# A nanobody against a GrlR family protein from Pantoea

The surface that the nanobody covered on this GrlR family regulatory protein was built mainly of β-strands, with loops at its margins. It mixed hydrophobic side chains with polar ones and offered backbone groups for hydrogen bonding.

Target sequence: MKDGLYVANFQSNNKGLGSGTVLVRNDAINGGDYAYYYQGRVLGAELRLRVKQYNRNALSIFGPLNDFHLILSINEHESNGYFLEGYVEEHPSFHLQVIAKKVSEIIV

Starting nanobody: QVQLQESGGGLVQPGGSLRLSCAASGSISSIYVIGWYRQVPGKERELVATISINGGTLFADSARGRFTISRGNAKNTVYLQMNNLKPEDTAVYYCWSLSSSDVLSGTWGQGTQVTVSS

Backbone model:
Amino acid sequence: MKDGLYVANFQSNNKGLGSGTVLVRNDAINGGDYAYYYQGRVLGAELRLRVKQYNRNALSIFGPLNDFHLILSINEHESNGYFLEGYVEEHPSFHLQVIAKKVSEIIV
Amino acid sequence: QVQLQESGGGLVQPGGSLRLSCAASGSISSIYVIGWYRQVPGKERELVATISINGGTLFADSARGRFTISRGNAKNTVYLQMNNLKPEDTAVYYCWSLSSSDVLSGTWGQGTQVTVSS
Repeated sequence: MKDGLYVANFQSNNKGLGSGTVLVRNDAINGGDYAYYYQGRVLGAELRLRVKQYNRNALSIFGPLNDFHLILSINEHESNGYFLEGYVEEHPSFHLQVIAKKVSEIIV
Repeated sequence: QVQLQESGGGLVQPGGSLRLSCAASGSISSIYVIGWYRQVPGKERELVATISINGGTLFADSARGRFTISRGNAKNTVYLQMNNLKPEDTAVYYCWSLSSSDVLSGTWGQGTQVTVSS
């Protein structure tokens, strides 16, 4: 994925919509939303992302899951847009789709 | 901007079939995902089925095996074929899309009522 600041939207086969913000730098991904933070790395065309809940009061697209990993394939669709899809590593029947759009460069 | 227009709802007996249509207009080439959610009164909207620009589909467990989702040739119309309908499928069905210009909330149609009753 190209370096930048992204907004992301996710939906899953287990109901619900979510959105978040991520920073991509040198194939490292860090971000979060109202309920979870995310940390991971891109390896080739794949992203493995740790997702950990920090806000127990937030409604969750992931149900009772509070510390897990996403395995996502990366597809560049526009010059600033990515479509990702995959599953929860610990619960492979839990599938999701992610749309990420770059909104800015990184500030040092 | 994307605008969505649903059609095809109505009253049907248990075991029957309906086909919902959603016509998208505006910047349709920017749509990443389009599909259907449904809402029973007093409950939150829930996923029924979506289709991505890559042709990948998601289905709720309650819809899998009974419903199919497809796009028209021009990719500006999406169809939900609903077979073997049950009373618990009664809801307002909303077309929903997610585009590059509306990544956070997406765009909703006005909804169409589906009622499954003997």

Residues are numbered sequentially along each chain, without an antibody numbering scheme. All structures and effects on binding were computed with a model rather than measured.

At the start, the binder's CDR1 lay against target H77 and I99, and its CDR2 reached from H77 and F83 to Q11 and Q97. CDR3 made backbone hydrogen bonds to target N9 and K101. Each design was compared with the best one so far, called the parent sequence.

## Y32W/G56R

Binder Y32, in CDR1, rested on target H77 and I99, while G56, in CDR2, only grazed Q97. Mutating both was predicted to strengthen binding, and the design became the parent sequence. W32 additionally reached target G81 and K101. R56 lay against F83, hydrogen-bonded to N75 and formed a salt bridge with E85. Nearby, binder T57 gained a backbone hydrogen bond to target Q97, and binder D61 bonded to N13. Both the broader ring and the complementary charge could have contributed.

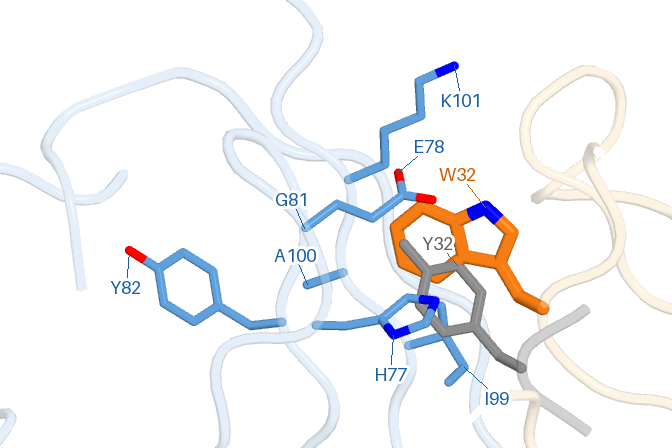
Y32W near target H77, G81, I99 and K101, with the old side chain in gray, the new one in orange and target residues in blue. These views use one predicted model apiece and draw its polar contacts as dashes; the text goes by what most predictions agree on, which may be fewer bonds.

## N54V/L58D/F59A

Within CDR2, L58 packed against target Q11, S12 and Q97, whereas N54 and F59 only brushed H77 and N13, respectively. The design ranked far lower and was discarded. No reliable complex emerged. Burying a charged aspartate in place of leucine may have been costly, although the other mutations could share the blame.

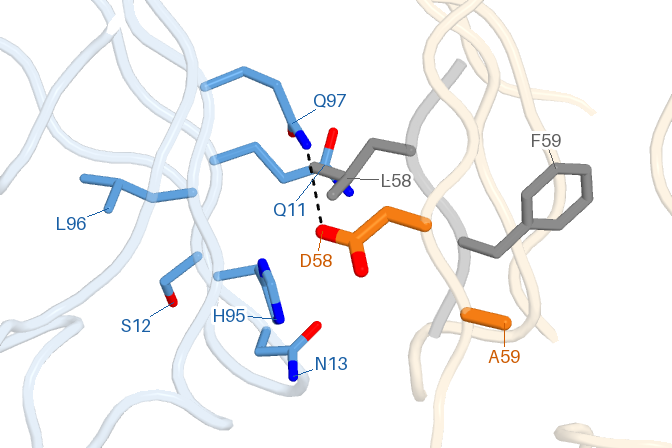
L58D and F59A near target Q11, S12, N13 and Q97.

## V33A/R56N

Binder V33 touched target I99, and R56 engaged N75, F83 and E85. The calculation strongly disfavored this pair and gave no dependable pose, so the parent sequence stayed. Alanine offers less hydrophobic surface than valine, and the short, neutral asparagine cannot form a salt bridge; either loss might have mattered.

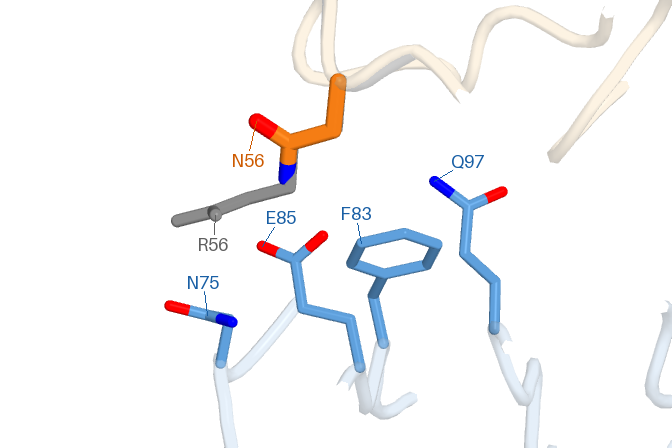
R56N near target N75, F83 and E85.

## N54W/L58I/L98F

Binder N54 lay at the edge of target H77, L58 covered Q11, S12 and Q97, and L98 in CDR3 met N9 and I99. These mutations were predicted to be very harmful and were dropped. The model could not place the binder with confidence. All three new residues were hydrophobic, suggesting that size or shape was at fault.

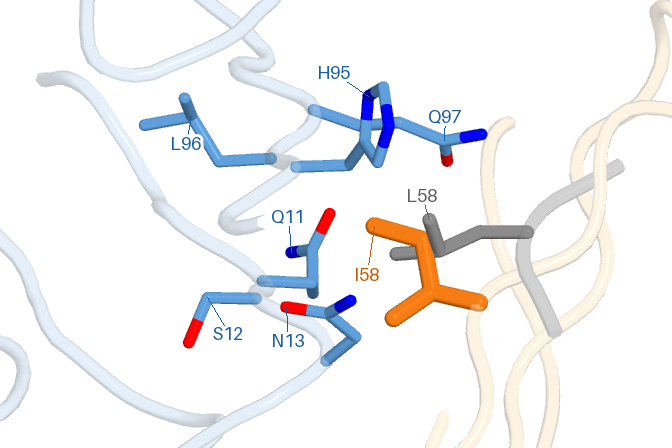
L58I near target Q11, S12 and Q97.

## S52A/N54F/F59V

In CDR2, S52 sat against target F83, with N54 and F59 making only marginal contact with H77 and N13. This design ranked higher and became the parent sequence. A52 still touched target F83, and V59 remained peripheral. F54 now packed against N75, H77 and F83, and binder I53 also reached F83. A phenyl ring suits such aromatic neighbors, making F54 the likeliest contributor, though it was not tested alone.

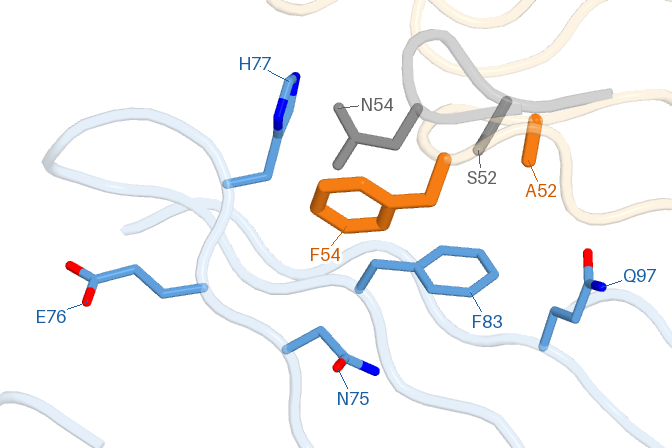
N54F and S52A near target N75, H77 and F83.

## W32F/F54N

Binder W32 spanned target H77, E78, G81 and I99, and F54 covered N75, H77 and F83. Replacing them was predicted to weaken binding greatly, and the parent sequence was kept. F32 no longer reached E78. N54 retained F83 and hydrogen-bonded to E85 but left N75 and H77. Binder I53 and R56 also came away from F83, and T57 lost its bond to Q97. One new polar contact apparently could not replace this packing.

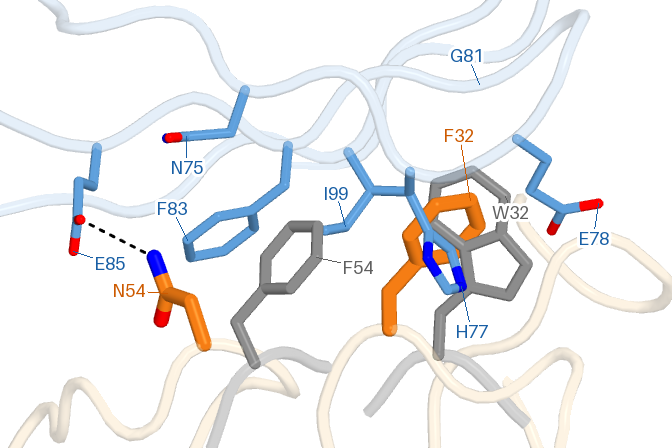
W32F and F54N near target N75, H77, F83, E85 and I99.

## T50S/I53H

Binder T50 leaned on target Q11, and its CDR2 neighbor I53 on H77 and F83. The design ranked lower and was not retained. S50 hydrogen-bonded to Q11 and H53 to H77, but neither H53 nor binder R56 packed on F83, and the backbone bond from T57 to Q97 disappeared. The new bonds probably repaid too little, since polar groups must give up water to form them.

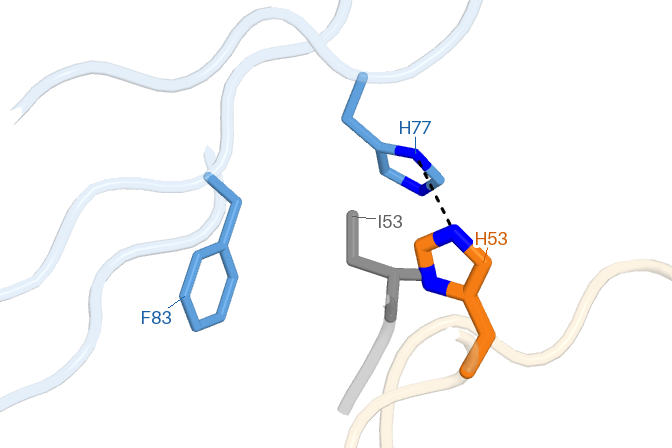
I53H near target H77 and F83.

## W32F/R56K/S99T

Binder W32 lay across target H77, E78, G81 and I99, R56 met F83 and E85, and S99 in CDR3 had no lasting contact. Although chemically conservative, the set was heavily disfavored by the calculation and was rejected. It yielded no trustworthy pose. Lysine keeps the charge but lacks arginine's flat guanidinium group, and phenylalanine is smaller than tryptophan, so fit may have suffered at either site.

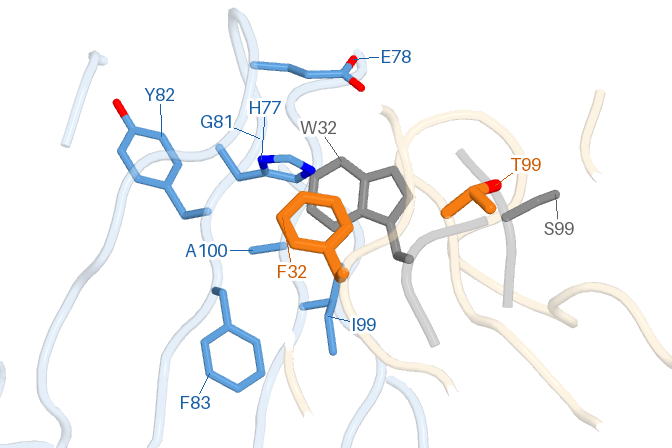
W32F and S99T near target H77, G81, I99 and A100.

## I53L/R56P/L98Q

Binder I53 contacted target H77 and F83, R56 contacted F83 and E85, and L98 contacted N9 and I99. Predicted binding weakened sharply, leaving the parent sequence in place. Q98 kept its partners, but L53 made no stable contact. P56 touched E85 and formed a backbone bond to Q97, while binder T57 lost its own. The missing salt bridge and reduced cover of F83 were plausible causes.

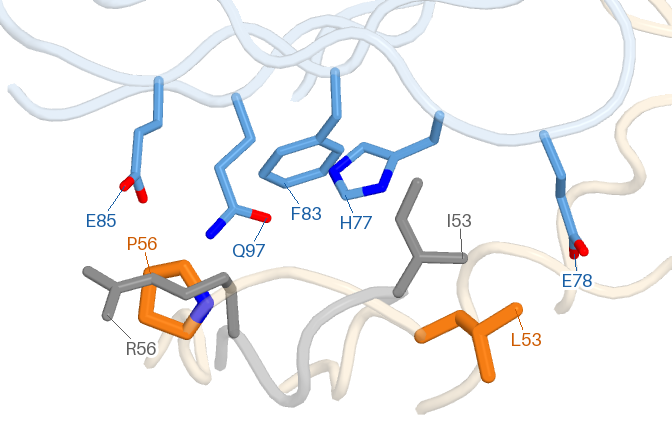
R56P and I53L near target H77, F83, E85 and Q97.

## R56G/V59F

These mutations restored two starting residues, removing R56 from target F83 and E85 and V59 from the fringe of N13. The design ranked far lower and was set aside. G56 merely grazed Q97, and binder I53 lost F83. Because position 59 hardly met the target with either side chain, loss of the arginine seemed the more probable cause.

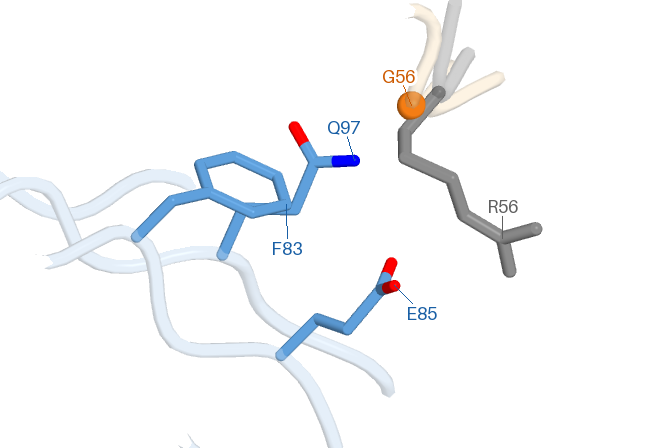
R56G near target F83, E85 and Q97.

## A52L/F54L/L58F

Binder A52 adjoined target F83, F54 lay over N75, H77 and F83, and L58 covered Q11, S12, N13 and Q97. The combination was predicted to be severely harmful and was abandoned. With no credible pose, the reason remained uncertain. Larger residues at 52 and 58 might have crowded the interface, while leucine at 54 lacked a flat ring.

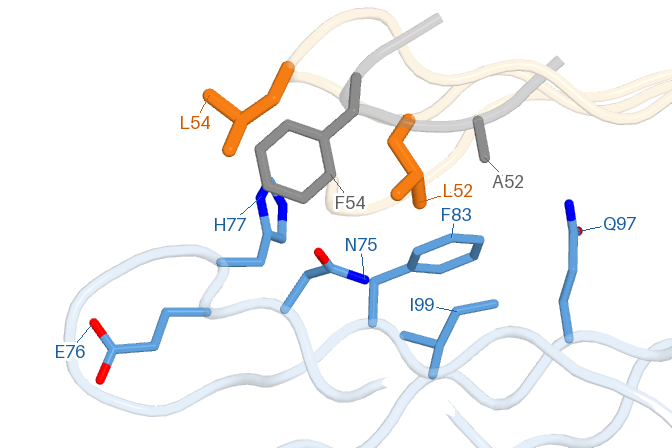
F54L and A52L near target N75, H77 and F83.

## T57L/G106A

Binder T57 made a backbone hydrogen bond to target Q97, and G106 in CDR3 had no persistent contact. The calculation strongly favored this design, which became the parent sequence. L57 kept the same bond, and A106 stayed off the target. Elsewhere in CDR3, binder V103 gained a backbone bond to target K101 and packed against the target's own V103. Binder L104 reached A8 but lost its backbone bond to N9. The mutated residues' contacts did not explain the gain; an indirect effect on loop conformation was possible.

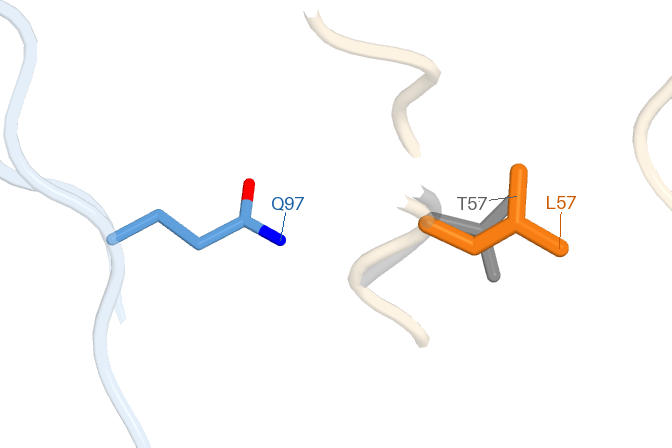
T57L near target Q97.

## I28V/S101G

Neither I28 in CDR1 nor S101 in CDR3 touched the target consistently. The mutations were predicted to be harmless but no improvement, so the parent sequence stood. Binder G101 gained a backbone bond to target K101, while binder W32, L47 and I53 lost packing on K101, Q11 and I99, respectively. These changes may have offset one another.

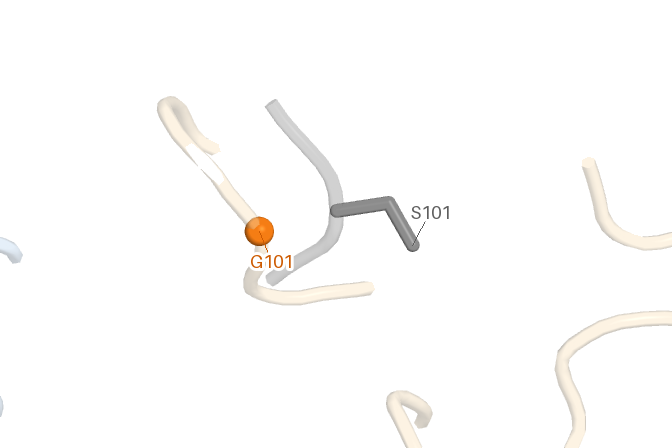
S101G, with no target residue close enough to be drawn.

## L57R/L58I

Binder L57 held the backbone bond to target Q97, and L58 packed on Q11, S12, N13 and Q97. This pair ranked much lower and was not carried forward. R57 lost the bond, and I58 traded Q11 for L96. Binder T50 gained a hydrogen bond to Q11 as Y37 lost one, while I53 left I99 and R56 left F83. The added charge or isoleucine's branching near the backbone may have unsettled CDR2.

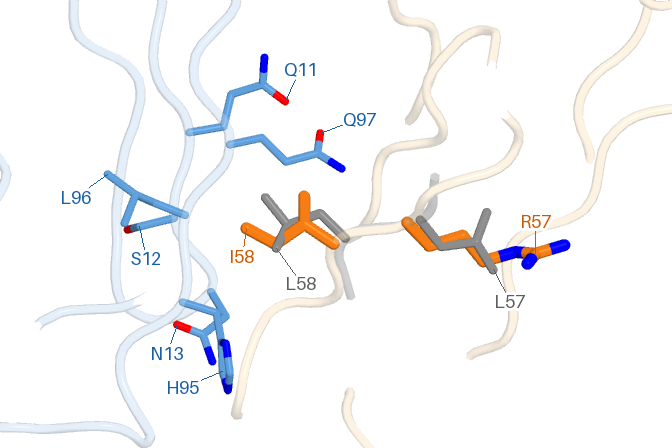
L58I and L57R near target Q11, S12, N13, L96 and Q97.

## W32Y/F54N

Binder W32 covered target H77, G81, I99 and K101, and F54 covered N75, H77 and F83. Returning both to their starting identities was predicted to weaken binding substantially, and the parent sequence was retained. Y32 hydrogen-bonded to E78 but lost G81 and K101, N54 scarcely reached F83, and binder I53 left F83 and I99. New hydrogen bonds to target Q11 and K101 did not rescue the design. As in the earlier pair containing F54N, polar contacts seemed a poor exchange for aromatic packing.

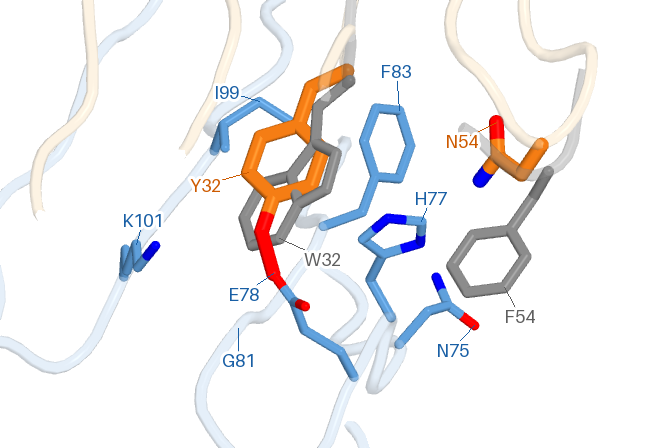
W32Y and F54N near target H77, E78, F83, I99 and K101.

## A52M/L58R

Binder A52 rested against target F83, and L58 against Q11, S12, N13 and Q97. The design ranked far below the parent sequence and was discarded. No convincing pose was obtained. Methionine may have been too large at 52, and arginine too long and polar at 58.

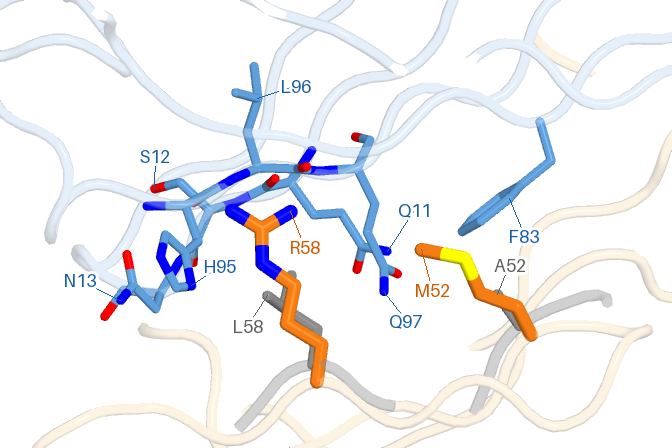
L58R and A52M, laid onto the earlier design's pose, near target Q11, S12, F83 and Q97.

## The final design: Y32W/S52A/N54F/G56R/T57L/F59V/G106A

The best design was the one that added T57L/G106A. It ranked far higher than the starting nanobody, and its interface was predicted with confidence.

Final sequence: QVQLQESGGGLVQPGGSLRLSCAASGSISSIWVIGWYRQVPGKERELVATIAIFGRLLVADSARGRFTISRGNAKNTVYLQMNNLKPEDTAVYYCWSLSSSDVLSATWGQGTQVTVSS

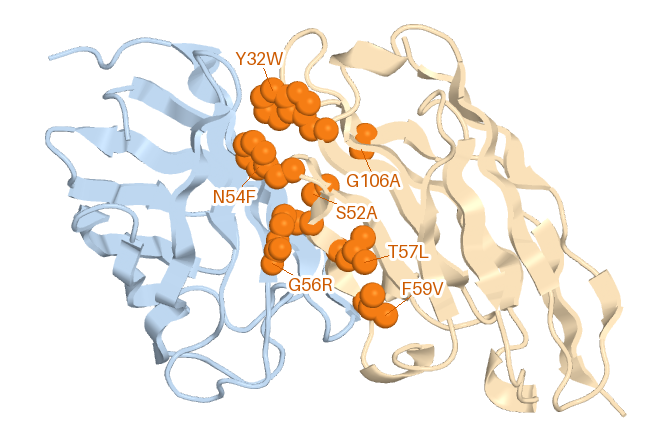
The whole final complex, with the target in pale blue, the binder in pale orange and side chains that differ from the start as orange spheres.

## What the predictions favored on this target

Mutations always came in groups, so preferences at single positions remain inferences. The predictions favored close packing over target H77, F83 and I99, supplied by binder tryptophan at 32, isoleucine at 53 and phenylalanine at 54, with a small residue at 52. Arginine at 56 complemented this patch by lying against F83 and pairing with E85.

Toward target Q11 and Q97, the calculation preferred leucine at binder 58, and every design replacing it ranked far lower. Leucine at 57, with its backbone bonded to Q97, was favored together with alanine at 106. Binder V33, L98, V103 and L104 supplied aliphatic packing across target V7, N9 and I99, and the CDR3 backbone bonded to K101.

The predictions argued against bulk at binder 52, charge at 57 or 58, replacing R56 even with lysine, and trading the packing around target H77 and F83 for additional hydrogen bonds.